A minibinder against an Algoriphagus RelE/ParE toxin

The starting design was a 94-residue minibinder that lay with its second helix against a type II toxin-antitoxin system RelE/ParE family toxin from Algoriphagus.

Target: MARKQIVWSNLASTELASILDFYTVRNNSSRYSLKLLDEIEKVVSALIDNEHLGRLATNKFTRILPFKYYLIFYEVNQHQIEIISIWDNRQNPERKKVH

Starting design: MKLTKEEIKKALEEIAKEYGDDVLAEDYQEAIDELLKKYGYEISVGIDIDKEEGTATISFFDEVAFKIGSLNPPALIDGFTDAVLEFVEELDAQ

Predicted structure:
């Protein structure tokens, strides 16, 4: 039986691109963006062998995998694991208590 | 096993030495994340550096933040170190 394939939704691909662009622009360097991309690709690829690694969401079919300060939303079917969305799990820093 | 001020400072000094002028906020952030995980803490850390203002902010769980008033590497590292230690000690006291 063939291994499941990782498929990226248009939304997740766009969200990832935006995250990487933020760091490239902020840092005037792609060094961290390329490192983060490599790490995200590795953690997502690990789902092929551990498709239930993320917790099940309340809708009973979307799974949530935390990675660093991101939440990776994915869904598993017979033939593929689809990456649905990536959220930045951090709150607005301007509303934090500042020392 | 208990996280010490010396261990935090050493980890950050190694990052500053490794990257020199190319060091990024994310480099410090990842070093802190790794160290906290090693000691069994599950803490969300964010670092923002404002080169225009000349300040940095380190935050925990997007709720508790510490502002460091200098980007000079020794002062910046001491600021991050003190903030991490203070937050960890407050968690341990609970």
């Amino acid at each position: 039986m063939a291994r499941k394939q990782i498929v990226w939704s248009n939304l997740a691909s766009t969200e990832l691109a935006s995250i990487l662009d933020f760091y490239t622009v902020r840092n005037n360097s792609s060094r961290y963006s390329l490192k983060l991309l490599d790490e995200i690709e590795k953690v997502v690829s690990a789902l092929i062998d551990n498709e239930h690694l993320g917790r099940l969401a309340t809708n009973k079919f979307t799974r949530i995998l935390p990675f660093k300060y991101y939440l990776i939303f994915y869904e598993v079917n017979q033939h593929q694991i689809e990456i649905i969305s990536i959220w930045d799990n951090r709150q607005n820093p301007e509303r934090k208590k500042v020392h | 096993m208990k996280l010490t001020k010396e261990e935090i400072k050493k980890a950050l000094e190694e990052i500053a030495k490794e990257y020199g002028d190319d060091v990024l906020a994310e480099d410090y952030q990842e070093a802190i994340d790794e160290l906290l995980k090693k000691y069994g803490y599950e803490i969300s850390v964010g670092i923002d550096i404002d080169k225009e203002e000349g300040t940095a902010t380190i935050s925990f769980f997007d709720e508790v933040a510490f502002k460091i008033g200098s980007l000079n590497p020794p002062a910046l590292i001491d600021g991050f170190t003190d903030a991490v230690l203070e937050f960890v000690e407050e968690l341990d006291a609970q």

From that helix, binder Glu26, Asp27 and Glu30 paired with basic target residues, and Gln29 met target Tyr69. Binder Tyr19, Asp22 and Leu24 gathered around target Arg31, while Asp48 on strand 1 paired with target Arg26. All structures and outcomes here were computed, with prediction rather than an assay deciding each comparison.

1. Ser44Asn changed a serine on binder strand 1 that had no stable target contact. The predicted hold on the target was unchanged, and the starting design remained the incumbent. The asparagine only grazed target Arg90, and binder Gln29 lost its hydrogen bond to target Tyr69.

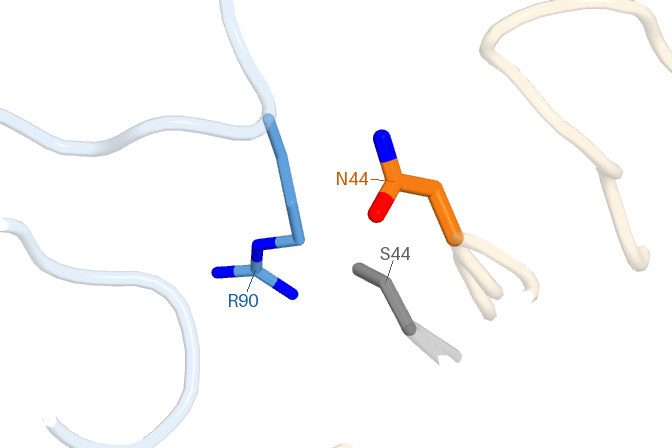
Ser44Asn near target Arg90, with the old side chain gray, the new one orange and the target blue. Only one of the repeated predictions is pictured each time, with dashes for its possible hydrogen bonds; the discussion ignores those that don't recur across predictions.

2. Glu30Met came with Ser59Ala, at a noncontacting site on strand 2. Binder Glu30 had formed salt bridges with target Lys35 and Lys68 and a hydrogen bond to Tyr32, close to the like-charged Glu39. The prediction was that this mutant might well bind less tightly than the incumbent. No reliable pose emerged. Losing the glutamate's polar contacts was a plausible cause, though neither swap was tested alone.

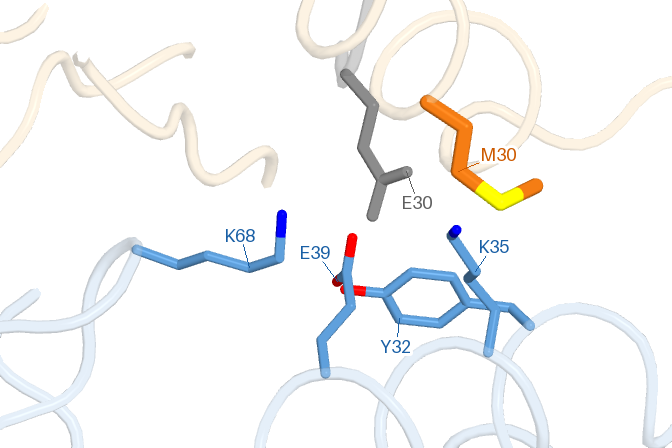
Glu30Met with target Tyr32, Lys35, Glu39 and Lys68.

3. Glu30Gln neutralized the same lysine-bound glutamate, while Val64Thr changed a loop residue with no lasting contact. Binding was expected to stay about the same. The glutamine hydrogen-bonded to target Lys35, and a shifted pose brought the binder's strands against target Lys68, Tyr69 and Asn89, perhaps offsetting the lost salt bridges.

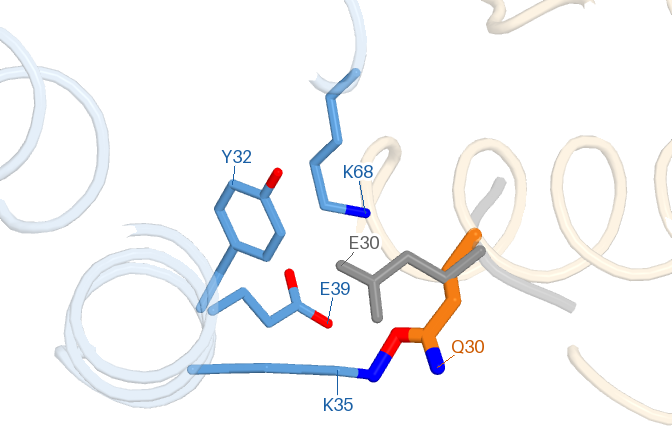
Glu30Gln with target Tyr32, Lys35, Glu39 and Lys68.

4. Glu30Asp shortened the acid facing target Tyr32, Lys35 and Lys68. Computed binding stayed level. The aspartate kept those partners and added hydrogen bonds to target Tyr69, so the shorter reach apparently sufficed.

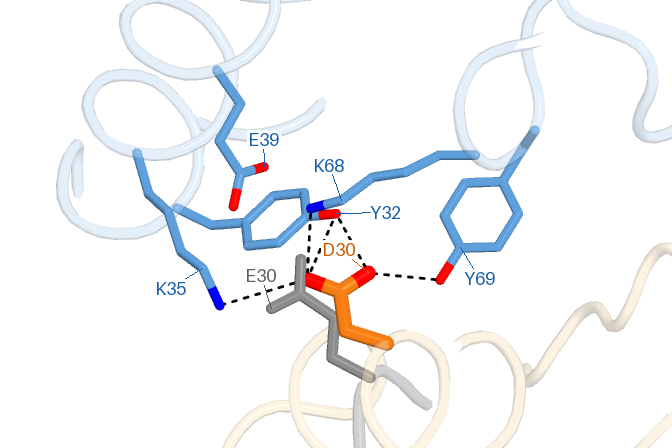
Glu30Asp with target Tyr32, Lys35, Lys68 and Tyr69.

5. Glu86Arg reversed a charge on helix 3, outside the interface. The modelled hold was unchanged. The arginine found no stable partner either, which probably explained the indifference.

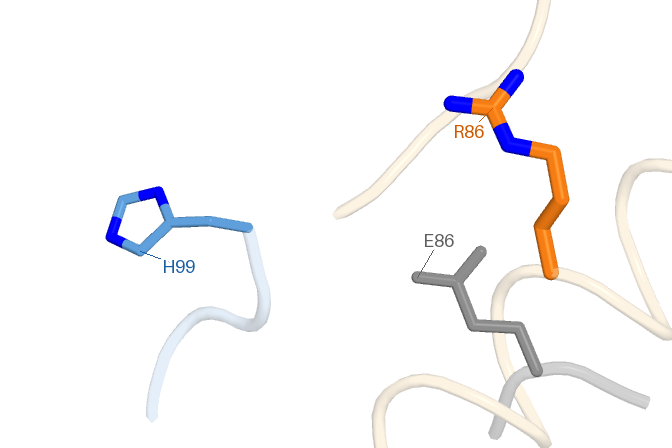
Glu86Arg with target His99.

6. Gly46Arg on strand 1 and Val64Glu in a loop replaced residues with no lasting target contacts. This mutant was predicted to bind far more tightly and became the incumbent. In a shifted pose, Arg46 lay against target Tyr69 and Arg90 and formed a salt bridge with Asp88, while binder Asp33 paired with target Lys68. Binder Glu64 only brushed the surface near target Arg55. The arginine looked the likelier contributor, since it offered reach and charge where glycine had neither, but the swaps were not separated.

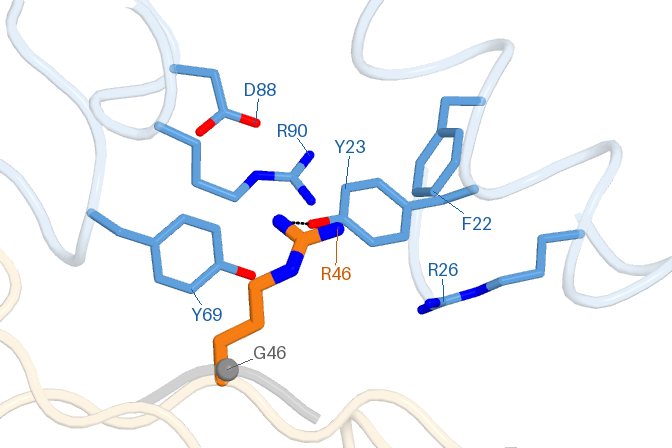
Gly46Arg with target Tyr23, Arg26, Tyr69, Asp88 and Arg90.

7. Glu26Asp came with Ile47Val, at a strand 1 site without a stable contact. Binder Glu26 had rested on target Tyr23 and Tyr32, paired with Arg26 and hydrogen-bonded to Asn27. With both swaps, binding was expected to stay about the same, and neither was kept. The aspartate preserved those contacts, and the backbone of binder Val47 hydrogen-bonded to target Arg26.

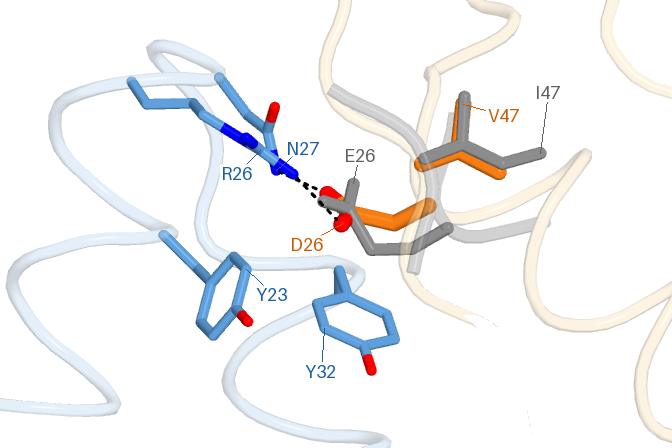
Glu26Asp and Ile47Val with target Tyr23, Arg26, Asn27 and Tyr32.

8. Glu26Asp alone shortened the same acid beside target Arg26. Predicted binding dropped. The partners were unchanged, so the contacts did not explain the loss. Comparison with the previous mutant suggested that Ile47Val had compensated for a cost of shortening.

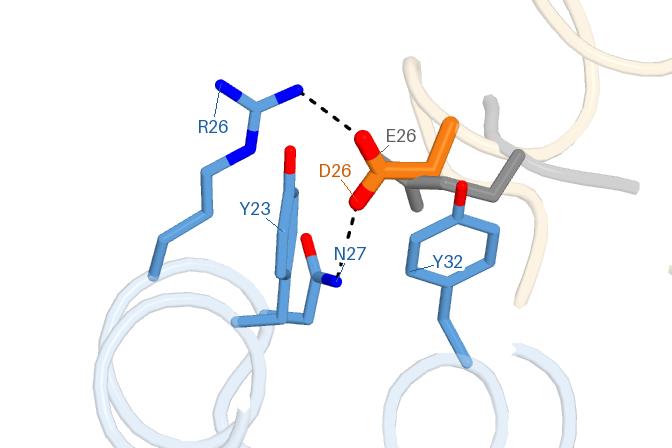
Glu26Asp with target Tyr23, Arg26, Asn27 and Tyr32.

9. Leu91Tyr replaced a helix 3 leucine that had no regular partner on the target. The modelled hold tightened, and this mutant became the incumbent. The tyrosine had no such partner either, leaving the gain unexplained by contacts.

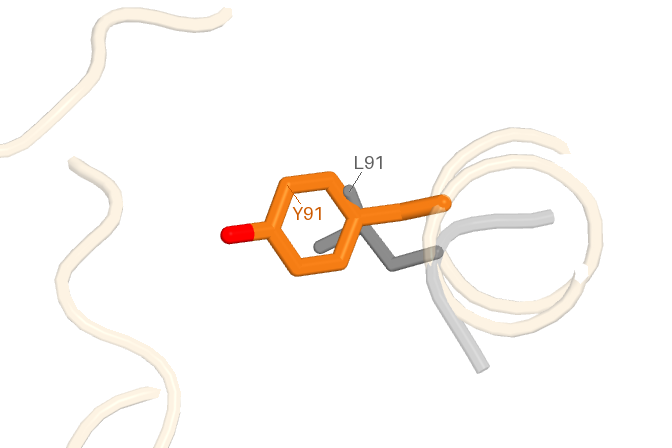
Leu91Tyr, with no target residue close enough to draw.

10. Glu26Arg reversed the charge facing target Arg26, and Phe61Leu replaced a strand 2 ring that now rested on target Tyr69. This mutant was predicted to bind far less tightly than the incumbent. It could not be placed reliably. Repulsion between arginines was a reasonable suspect, although losing the ring may have contributed.

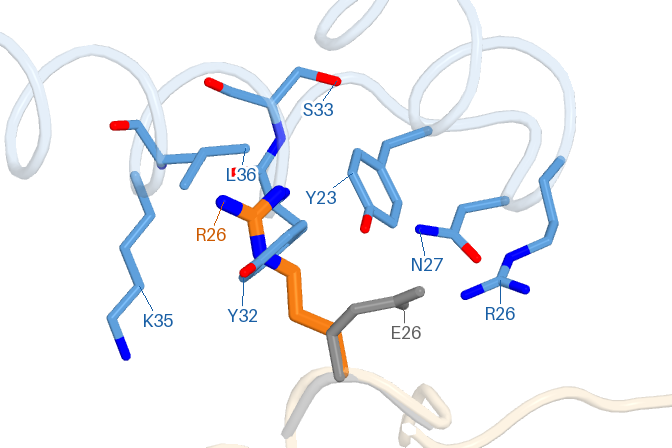
Glu26Arg laid onto the earlier design's pose, with target Tyr23, Arg26, Asn27 and Tyr32.

11. Glu26Trp put a large aromatic in place of the acid nestled against target Tyr23, Arg26 and Tyr32. Binding was expected to weaken sharply. No dependable pose resulted. Tryptophan could not supply the salt bridge and was probably too bulky for the site.

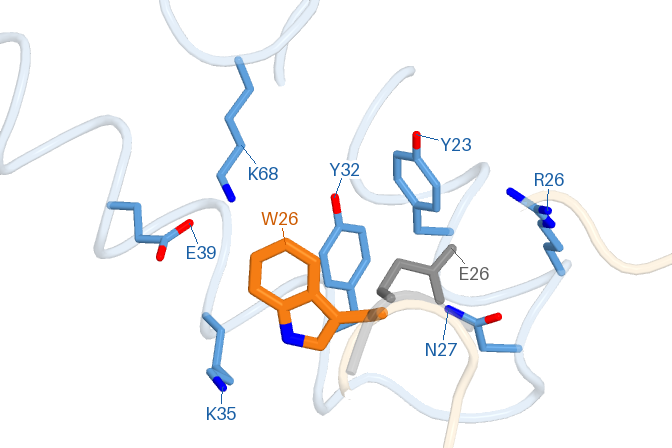
Glu26Trp with target Tyr23, Arg26, Asn27 and Tyr32.

12. Arg46Glu and Phe61Thr changed two residues lying on target Tyr69. In the incumbent, the arginine also hydrogen-bonded to target Tyr23 and leaned on Arg90. Computed binding dropped steeply. The glutamate gained salt bridges to target Arg90 and Arg95, but the pose moved, the threonine made no lasting contact, and binder Ala65 came off target Tyr69 and Leu71. The new charge pairs apparently could not replace that packing, though neither swap could be blamed alone.

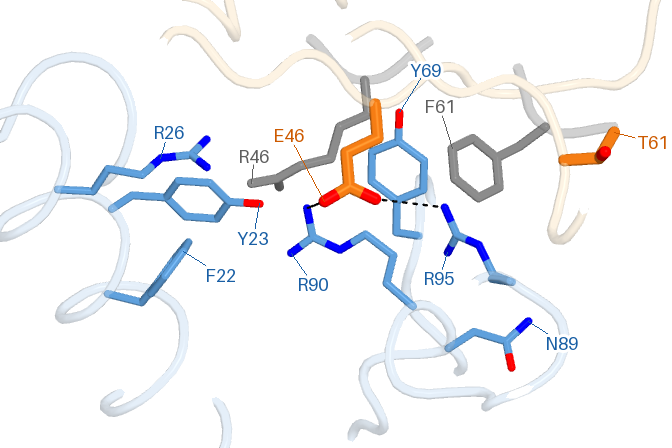
Arg46Glu and Phe61Thr with target Tyr23, Tyr69, Arg90 and Arg95.

13. Glu63Gln neutralized a loop residue that skimmed target Pro66. The predicted hold was unchanged. The glutamine was just as peripheral, suggesting that charge mattered little here.

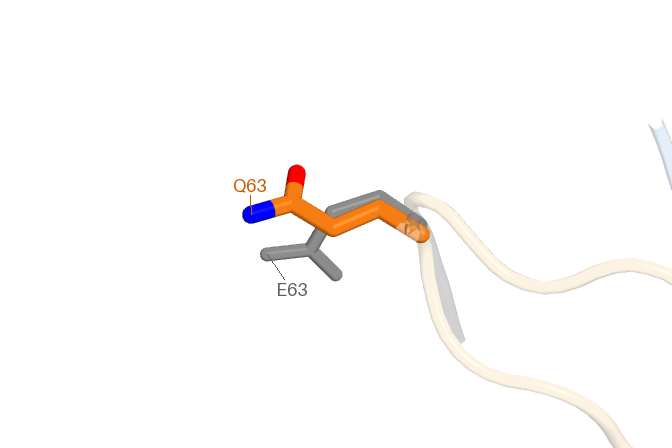
Glu63Gln, with no target residue close enough to draw.

14. Glu30Thr replaced an acid that now lay against target Lys35 and paired with its charge. By prediction, this mutant might well bind less tightly than the incumbent. The threonine still touched the lysine, but the salt bridge was gone. That was the likely cost, despite a new pairing of binder Asp48 with target Arg90.

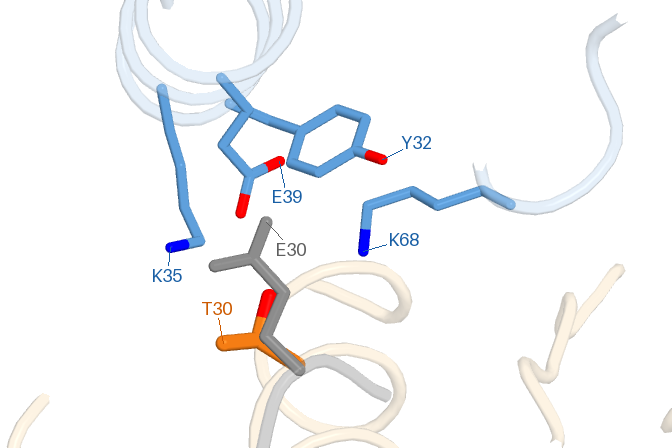
Glu30Thr with target Tyr32, Lys35, Glu39 and Lys68.

15. Leu24Glu changed a loop leucine resting on target Asn27 and Arg31, and Gln29Ile replaced a hydrogen-bond partner of target Tyr69. Binding was expected to weaken greatly. The binder's placement became uncertain. Lost nonpolar packing, the lost hydrogen bond or both could have been responsible.

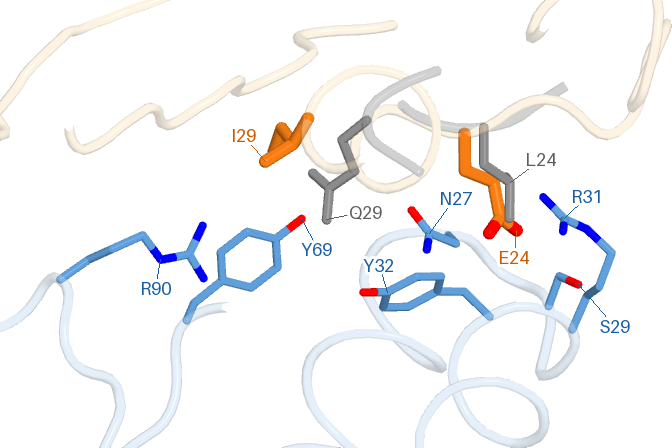
Leu24Glu and Gln29Ile with target Asn27, Arg31 and Tyr69.

16. Glu30Asp and Ser44Asn revisited residues that now touched target Lys35 and Lys68, respectively. Predicted binding rose, and both swaps entered the incumbent. The aspartate paired with both lysines, the asparagine stayed against target Lys68, and binder Arg46 regained its salt bridge to target Asp88. Each swap had been neutral in the starting design, so the benefit presumably depended on their combination or on the intervening changes.

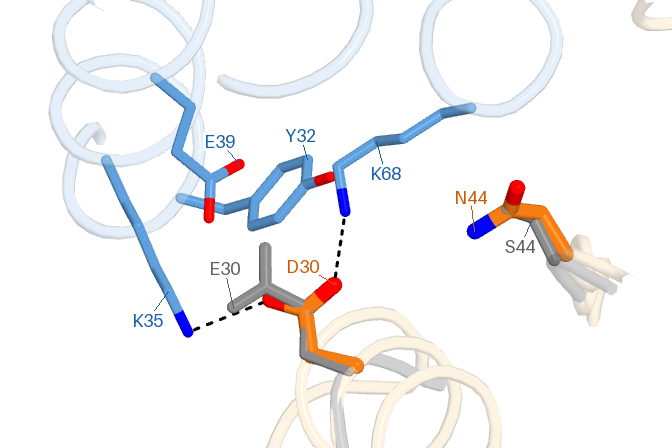
Glu30Asp and Ser44Asn with target Tyr32, Lys35, Glu39 and Lys68.

17. Arg46Asn shortened and neutralized the side chain spanning target Tyr23, Tyr69, Asp88 and Arg90. The modelled hold loosened greatly. The asparagine scarcely reached target Arg90, the pose shifted, and binder Asn44, Phe61 and Glu64 lost their respective contacts with target Lys68, Tyr69 and Arg55. This single swap suggested that the arginine anchored that whole side of the interface.

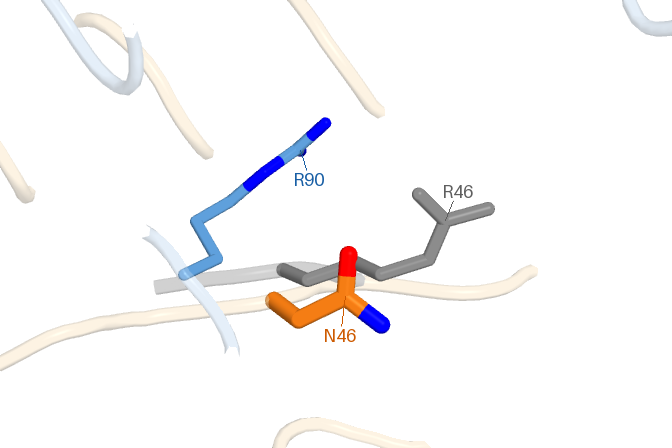
Arg46Asn with target Arg90, the old binder laid onto the new pose.

The best design was mutant 16, carrying Glu30Asp, Ser44Asn, Gly46Arg, Val64Glu and Leu91Tyr. It had a confidently modelled interface and was predicted to bind far better than the start.

Final design: MKLTKEEIKKALEEIAKEYGDDVLAEDYQDAIDELLKKYGYEINVRIDIDKEEGTATISFFDEEAFKIGSLNPPALIDGFTDAVLEFVEEYDAQ

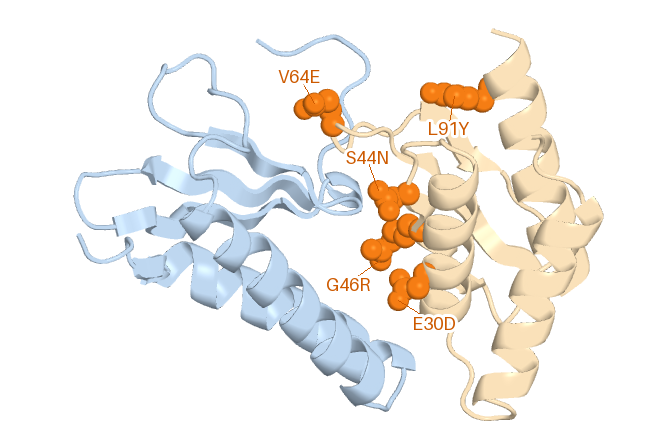
The final complex, with the target pale blue, the binder pale orange and the side chains changed from the start as orange spheres.

Overall, the predictions favored an acidic helix facing the target's basic residues, supported by an arginine on strand 1. Binder position 26 did best as glutamate, paired with target Arg26 beside Tyr23 and Tyr32. Binder position 30 favored an acid, ultimately an aspartate reaching target Lys35 and Lys68, although glutamine was tolerated in an early double mutant. Binder position 46 favored arginine, which could lie along target Tyr69 and reach Asp88 despite the positive charges nearby.

The favored model also kept binder Phe61 and Ala65 against target Tyr69, binder Glu64 paired with target Arg55, and the unexplained tyrosine at binder position 91. The predictions argued against tryptophan or an uncompensated aspartate at binder position 26, threonine at 30 and asparagine at 46. On the less direct evidence of double mutants, they also discouraged reversing the charge at 26 or 46, placing methionine at 30, and giving up binder Leu24, Gln29 or Phe61.